Biochemist: The target is a YaaL family protein from Bittarella massiliensis, possibly just one domain of it, and the binder is a nanobody.

Target sequence: MEAIIKARASARDWLRRAKGEEQPSDLEQILGDIARTNDELAAAVNRFNFSCDDLLIDAAAFEMQALESRLAFLYRKAKEKGLHIGAQG

Starting nanobody: DVQLVESGGGLVQPGGSLRLSCAASGDILLIPMLGWYRQAPGKQRELVATIVNQFKLLYADSVKGRFTISRDNAKNTVYLQMNSLRPEDTAVYYCNAARLVGGEGLLNYWGQGTLVTVSS

Predicted complex (target, then binder):
């Protein structure tokens, strides 16, 4: 009986923790935005590498510059929240 | 779903070292944010270190130069090497994985936590 009660309480605590903060904190939102922006940058790099038209290559290059500026902004916001980019990363 | 199991916590003296491990059940190459959080008694959970998009490493300023996050993709495991430990590092350490969902949503997965106590 007691072991079953402990197991149920532990499972409830784990489930609550597994769901975590369903609404992101400001810091988690910044990290998510970094991740999304890196995905967009990868897509722009692919367009730059595989486009056969000079104008499309130019457009991809401008997109990459814009996305890199957005990343710089996001890293600055992360720094304001007490984070830094690792020396080994 | 991702299941995370931490290990490596324990009691250590100030100045000591510990290495935490987090074994994942899902492919960590598919997870955009992997990391470590900690929660000390009476305090809010705080980010310690994270790997974003498999290669961007971010650390809390409070652990600058002392902690290193890494991963071994073949073992599907994330590590936290903790050096020069201080009493203020005493906390329960949680492995975290986060997926991007919907427009701007996040779905977090947490391990059970491993206790690190730094005391004389």
């Amino acid at each position: 009986m007691e072991a079953i009660i402990k197991a149920r309480a532990s499972a409830r605590d784990w489930l609550r923790r597994a769901k975590g903060e369903e609404q992101p904190s400001d810091l988690e939102q910044i990290l998510g935005d970094i991740a999304r922006t890196n995905d967009e940058l990868a897509a722009a790099v692919n367009r730059f590498n595989f486009s056969c038209d000079d104008l499309l290559i130019d457009a991809a290059a401008f997109e990459m510059q814009a996305l890199e500026s957005r990343l710089a902004f996001l890293y600055r916001k992360a720094k304001e929240k007490g984070l830094h980019i690792g020396a080994q990363g | 779903d991702v299941q995370l199991v931490e290990s490596g916590g324990g009691l250590v003296q100030p100045g000591g070292s510990l290495r935490l491990s987090c074994a994942a059940s899902g492919d960590i190459l598919l997870i955009p944010m992997l990391g470590w959080y900690r929660q000390a008694p009476g305090k809010q959970r705080e980010l310690v270190a994270t790997i974003v998009n498999q290669f961007k490493l971010l650390y809390a300023d409070s652990v600058k130069g002392r902690f290193t996050i890494s991963r071994d993709n073949a073992k599907n495991t994330v590590y936290l090497q903790m050096n020069s430990l201080r009493p203020e590092d005493t906390a329960v350490y949680y492995c975290n994985a986060a997926r991007l969902v919907g427009g701007e949503g996040l779905l977090n997965y947490w391990g059970q936590g491993t206790l690190v106590t730094v005391s004389s």

Where is the site?

Structural biologist: It covers the target's helical stretch from Leu27 to Asp39, helical Tyr75 and Ala78, a short strand from Leu83 to Ile85, and neighbouring loops. Numbering is sequential along each chain, rather than by an antibody scheme. However plausible they look, all these structures and binding effects are predicted, not measured.

Biochemist: What happens with V52W and N53M, in the nanobody's CDR2?

Structural biologist: Predicted affinity is far lower than for the start, which remains the running best. Val52 rests against the target's Ala35, while Asn53 hydrogen-bonds to the Ala35 backbone, Asn38 and Asp39. The variant has no reliable placement. Tryptophan may be too bulky, and methionine cannot reproduce those bonds.

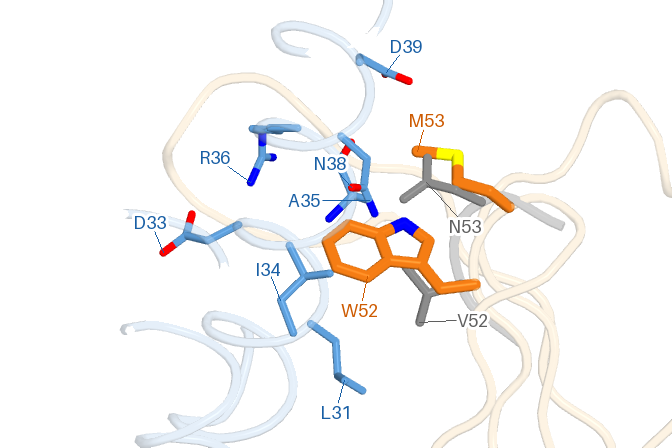
N53M and V52W, laid onto the earlier pose near target Ala35, Asn38 and Asp39, with old side chains gray, new ones orange and target residues blue. Throughout, dashed lines are the polar contacts of just the one model drawn; some don't hold up in repeat predictions, and the text doesn't count them.

Biochemist: And L57M with L106M?

Structural biologist: Computed binding holds level, so neither is kept. Met57 retains the backbone pairing with target Gly86 but loses contact with Gln88. In CDR3, Met106 covers the target's Pro24 and Glu28 just as leucine does.

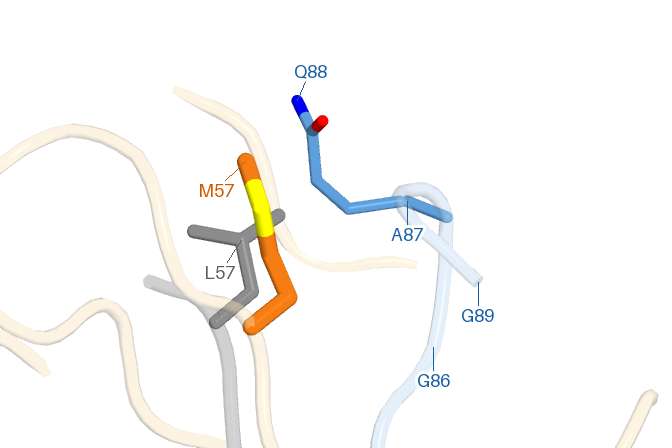
L57M beside target Gly86 and Gln88.

Biochemist: How about F55N and L100Y?

Structural biologist: Predicted affinity is about the same, and the start stays. Phe55 only grazes the target's Gly89, and asparagine finds no lasting partner. Tyr100 keeps leucine's contacts with target Ala35 and Arg36 and adds a hydrogen bond to Asp39, though contacts with Gln88 and Leu83 shift elsewhere.

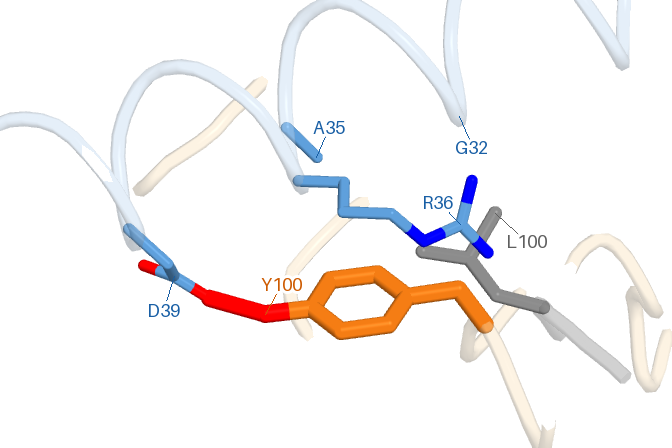
L100Y with target Ala35, Arg36 and Asp39.

Biochemist: What do M33D in CDR1 and V101D in CDR3 do?

Structural biologist: Computed binding goes far down, and both are dropped. Met33 lies against the target's Leu31 and Gly32, while Val101 just brushes Arg36. No dependable complex emerges for the variant. Burying a charge against leucine is a likely cost, although the substitutions are not separated.

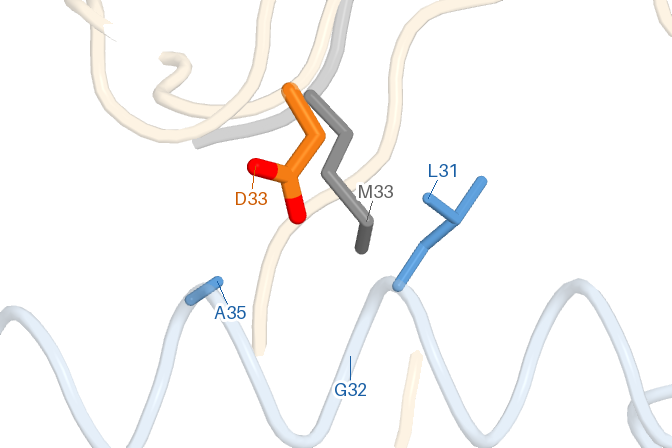
M33D, laid onto the earlier pose near target Leu31 and Gly32.

Biochemist: What about V52I with N108L?

Structural biologist: This is expected to be a stronger binder and becomes the running best. Where valine meets only target Ala35, Ile52 also reaches Leu31 and Ile34. Leu108 sits against target Pro24, replacing asparagine's faint contact with Glu28, and the binder's Val101 backbone gains a bond to target Arg36. Better nonpolar coverage at either position could explain the gain.

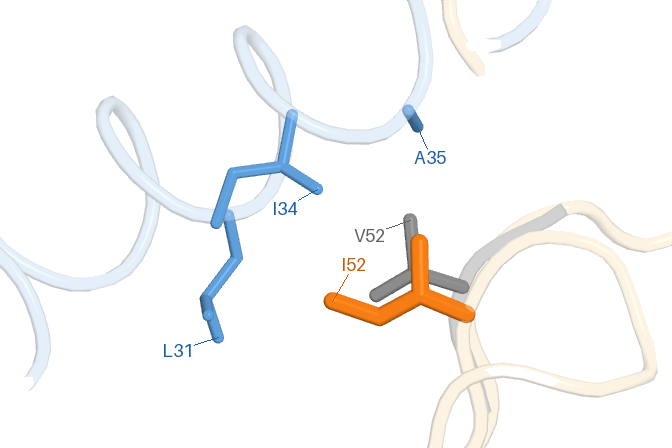
V52I with target Leu31, Ile34 and Ala35.

Biochemist: On that background, L106M and L108F?

Structural biologist: Predicted affinity hardly moves, so both leucines stay. Met106 again keeps the target's Pro24 and Glu28. Phe108 adds Glu28 to its Pro24 contact, but the Val101 bond to target Arg36 disappears. The larger ring brings no evident net benefit.

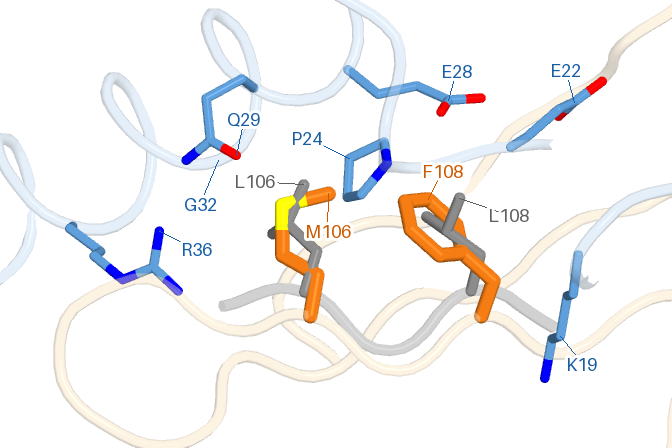
L106M and L108F near target Pro24 and Glu28.

Biochemist: And V101Q with L106I?

Structural biologist: Computed binding is essentially unchanged, and the running best stands. Gln101 bonds to target Arg36 through its backbone, as valine does, so side-chain identity may matter little for that bond. Ile106 keeps target Pro24 and trades Glu28 for Gln29.

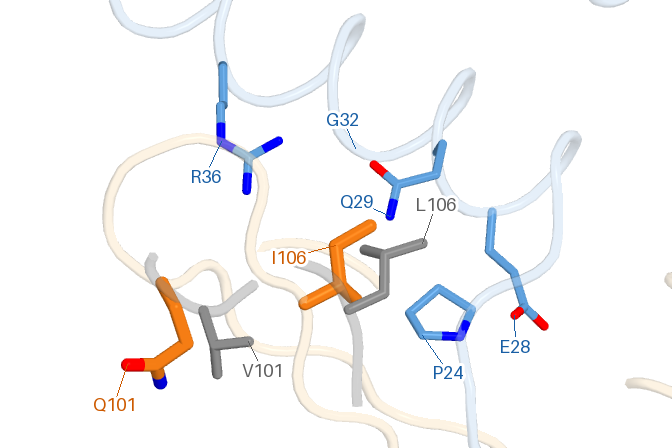
L106I and V101Q near target Pro24, Gln29 and Arg36.

Biochemist: How do F55Q and L106F fare?

Structural biologist: The variant is expected to be a weaker binder and is set aside. Gln55 loses a marginal contact with target Gln88. Phe106 touches more of the target, adding Gln29 and Gly32, yet the binder loses Arg45's salt bridge to Glu22, Tyr37's contact with Glu28 and Val101's bond to Arg36. The ring may be displacing its neighbours.

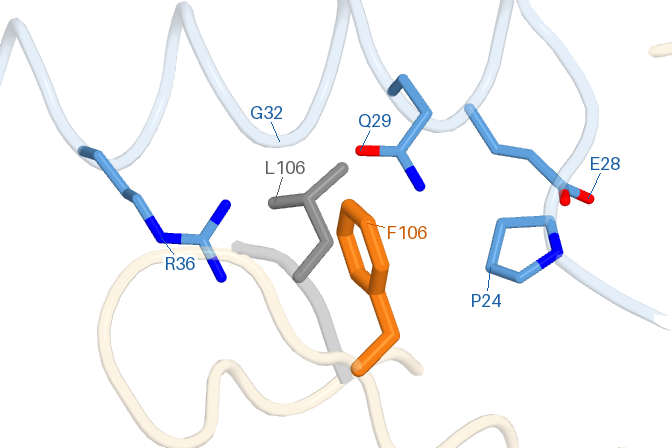
L106F among target Pro24, Glu28, Gln29 and Gly32.

Biochemist: What comes of M33L and L57I?

Structural biologist: Computed binding goes up, making this the running best. Leu33 keeps the target's Leu31 but lets go of Gly32. Ile57 preserves the backbone pairing with target Gly86, while its packing shifts to Gln88. The binder's Thr50 and Leu58 gain contacts with Leu31 and Tyr75 respectively, though Ile52 loses Leu31. Isoleucine's branching suits a strand, but these contacts do not single out a cause.

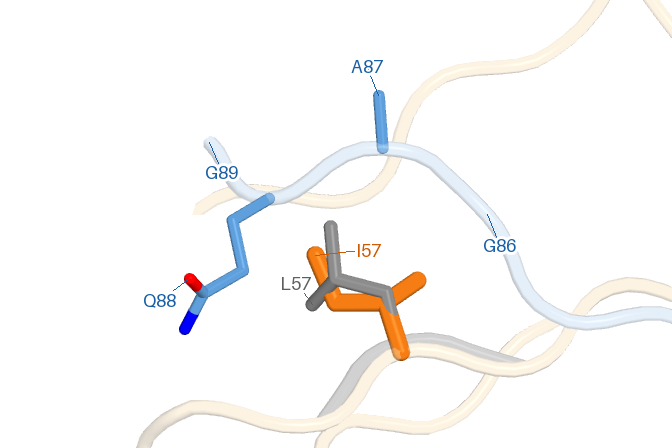
L57I beside target Gly86 and Gln88.

Biochemist: Building on that, K56Y and L100Y?

Structural biologist: Predicted affinity is higher, and both join the running best. Lys56 lies against target Tyr75, whereas Tyr56 meets Asn38. Tyr100 retains leucine's packing and adds hydrogen bonds to the target's Asp39 and the backbone of Ala35 and Arg36. A ring with a hydroxyl suits this partly polar surface. Still, L100Y gives no net gain alongside F55N earlier, so Tyr56 or the new background may matter.

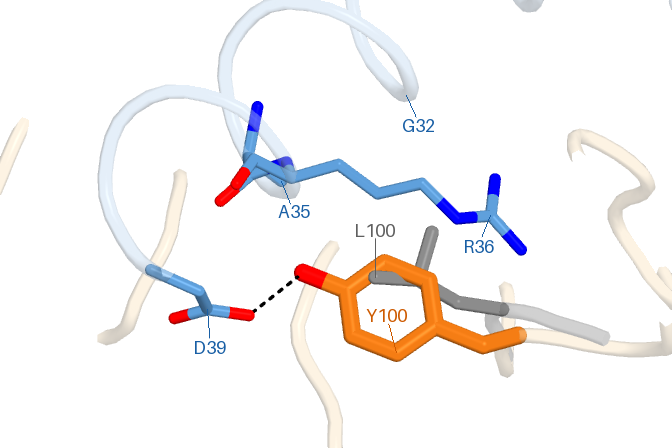
L100Y near target Ala35, Arg36 and Asp39, with the old binder laid onto the new pose.

Biochemist: What about N53P and Y59E?

Structural biologist: Computed binding goes down sharply, so neither is carried forward. Pro53 still touches the target helix but forfeits asparagine's hydrogen bonds to Ala35, Asn38 and Asp39. Glu59 keeps tyrosine's backbone bonds to target His84 and adds another bond there. That makes proline the likelier cause, although the binder's Tyr37 also loses its hold on target Glu28.

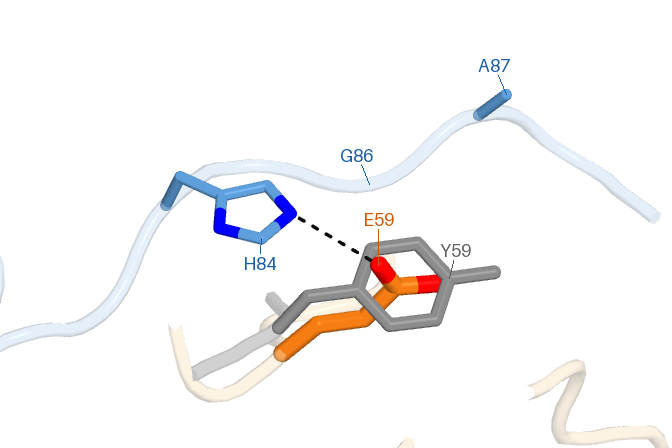
Y59E beside target His84 and Gly86.

Biochemist: And L33Y with I52L?

Structural biologist: It is expected to be a much weaker binder, and the running best stays. Leu33 and Ile52 cover the target's Leu31, Ile34 and Ala35 between them, and the variant cannot be placed with any certainty. Tyrosine may crowd the helix, or leucine's different branching may fit poorly.

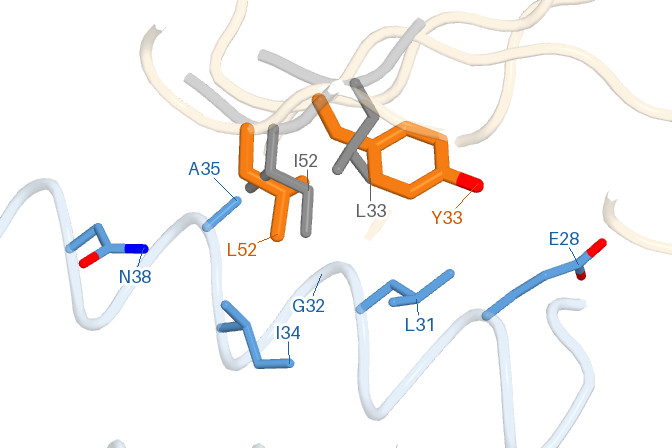
L33Y and I52L near target Leu31, Ile34 and Ala35.

Biochemist: What do L29S and L107I do?

Structural biologist: Predicted affinity stays about level, and neither is adopted. These binder positions, in CDR1 and CDR3, make no persistent contact with the target before or after, which probably explains the indifference.

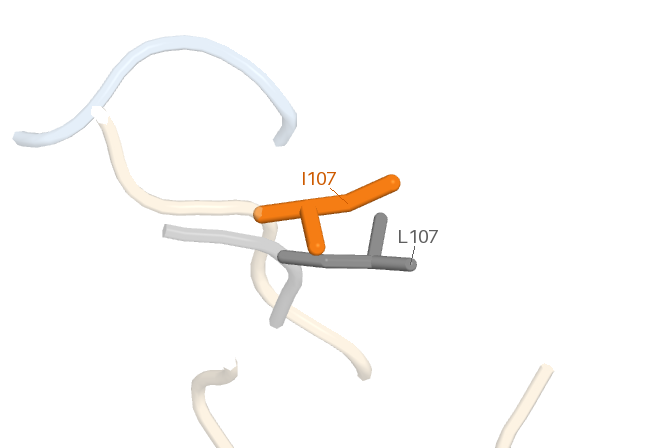
L107I, with no target residue close enough to draw.

Biochemist: And E104H together with L107I?

Structural biologist: Computed binding barely changes, leaving the running best in place. His104 removes glutamate's unfavorable closeness to target Asp33 and keeps the backbone bond to Gln29, but loses the one to Arg36. Those effects may cancel. Ile107 remains out of contact, and new bonds to the target's Ala87 and Gly89 bring no evident gain.

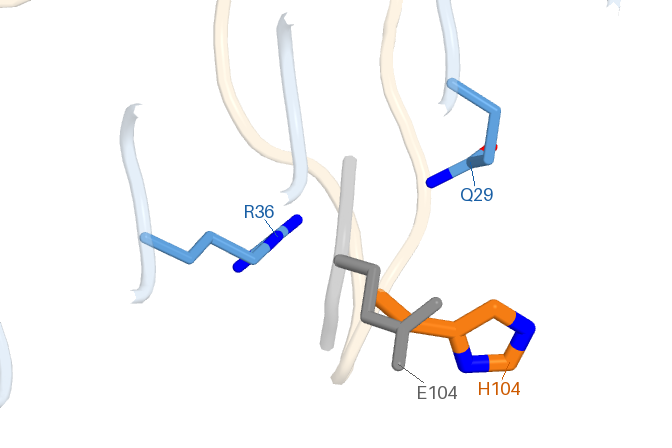
E104H near target Gln29 and Arg36.

Biochemist: How about F55I with L107I?

Structural biologist: It is expected to bind about as well, and is not kept. Ile55 skims target Gln88 as phenylalanine does, and Ile107 just reaches target Gly20. Both seem peripheral. The binder's Arg45 also comes near the like-charged target Arg17.

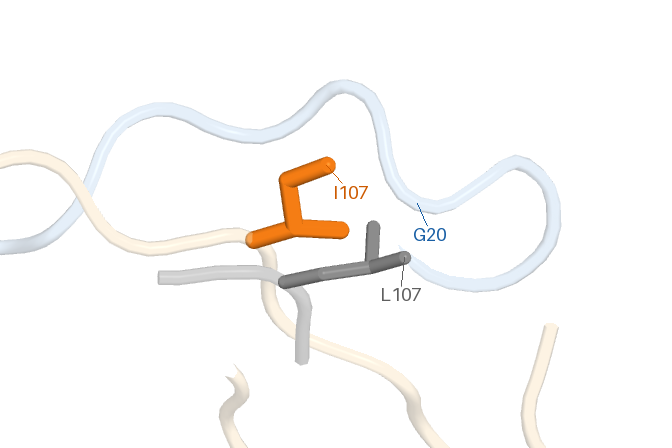
L107I near target Gly20.

Biochemist: And F55M with E104D?

Structural biologist: Predicted affinity is much the same, so the running best holds. Met55 still only brushes target Gln88. Asp104 keeps the backbone bond to target Arg36 and loses that to Gln29, and the shorter side chain leaves a negative charge near Asp33.

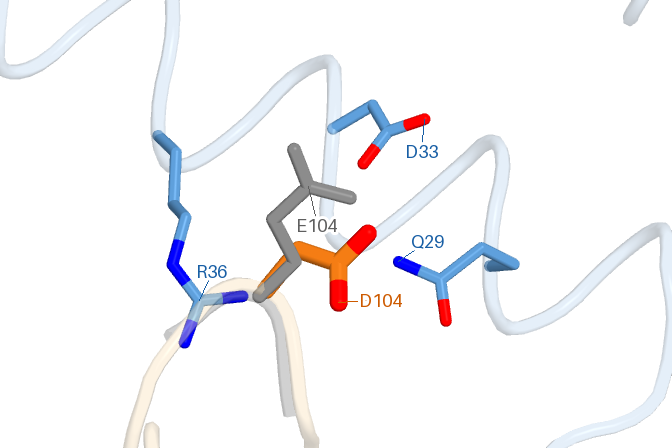
E104D near target Gln29, Asp33 and Arg36.

Biochemist: What happens with L58F and Y100E?

Structural biologist: Predicted affinity is far lower, and both are dropped. Phe58 adds the target's Ile34 and Leu83 to leucine's Tyr75 and Ile85. Glu100 forms a salt bridge with target Arg36, but gives up tyrosine's packing and hydrogen bonds, and the Val101 and Gly103 backbones lose their bonds to that arginine. The salt bridge seems a poor trade, though crowding by Phe58 cannot be excluded.

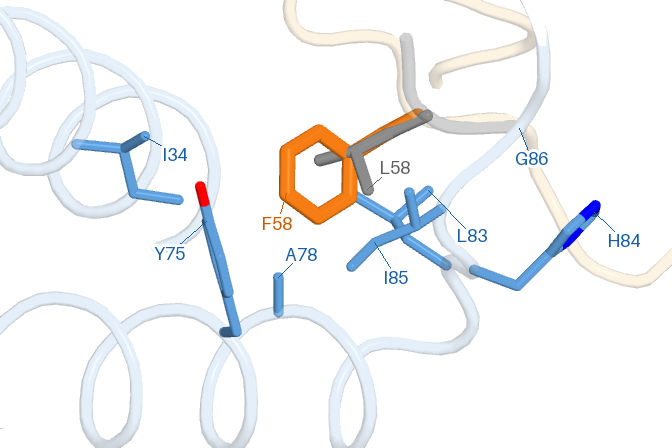
L58F among target Ile34, Tyr75, Leu83 and Ile85.

Biochemist: Which design is best overall?

Structural biologist: The one carrying M33L, V52I, K56Y, L57I, L100Y and N108L. It is expected to be a much stronger binder than the start, and its interface is confidently modelled.

Final nanobody: DVQLVESGGGLVQPGGSLRLSCAASGDILLIPLLGWYRQAPGKQRELVATIINQFYILYADSVKGRFTISRDNAKNTVYLQMNSLRPEDTAVYYCNAARYVGGEGLLLYWGQGTLVTVSS

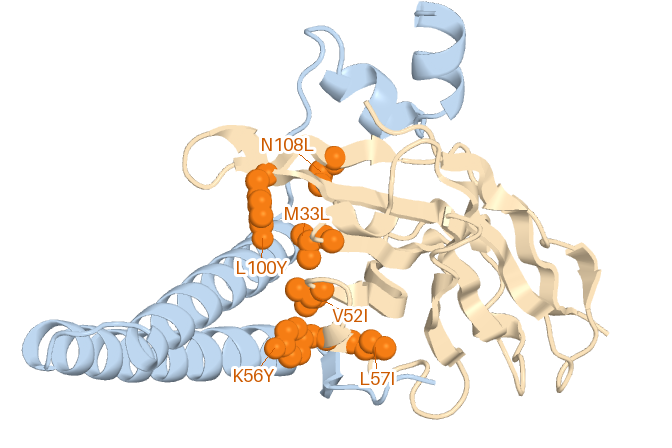
The final complex, with the target pale blue, the binder pale orange and side chains that differ from the start as orange spheres.

Biochemist: So what does this target want from a binder?

Structural biologist: The predictions favor medium-sized nonpolar side chains, Leu33 and Ile52, against the target's Leu31, Ile34 and Ala35. Beside that patch, they favor hydrogen-bonding Asn53 and Tyr100 toward the target's Asn38 and Asp39, with Tyr56 against Asn38. The backbones of binder residues 57, 59 and 61 pair with target Gly86, His84 and Gly82, while Leu58 covers Tyr75 and Ile85. The CDR3 backbone holds target Arg36, and nonpolar Leu106 and Leu108 cover Pro24. Binder positions 29, 55, 104 and 107 look fairly tolerant.

The predictions argue against charge at binder positions 33 and 100, large rings at 33, 52 and 106, and losing Asn53's hydrogen bonds. Since every substitution comes paired with another, these preferences are inferences about the individual positions.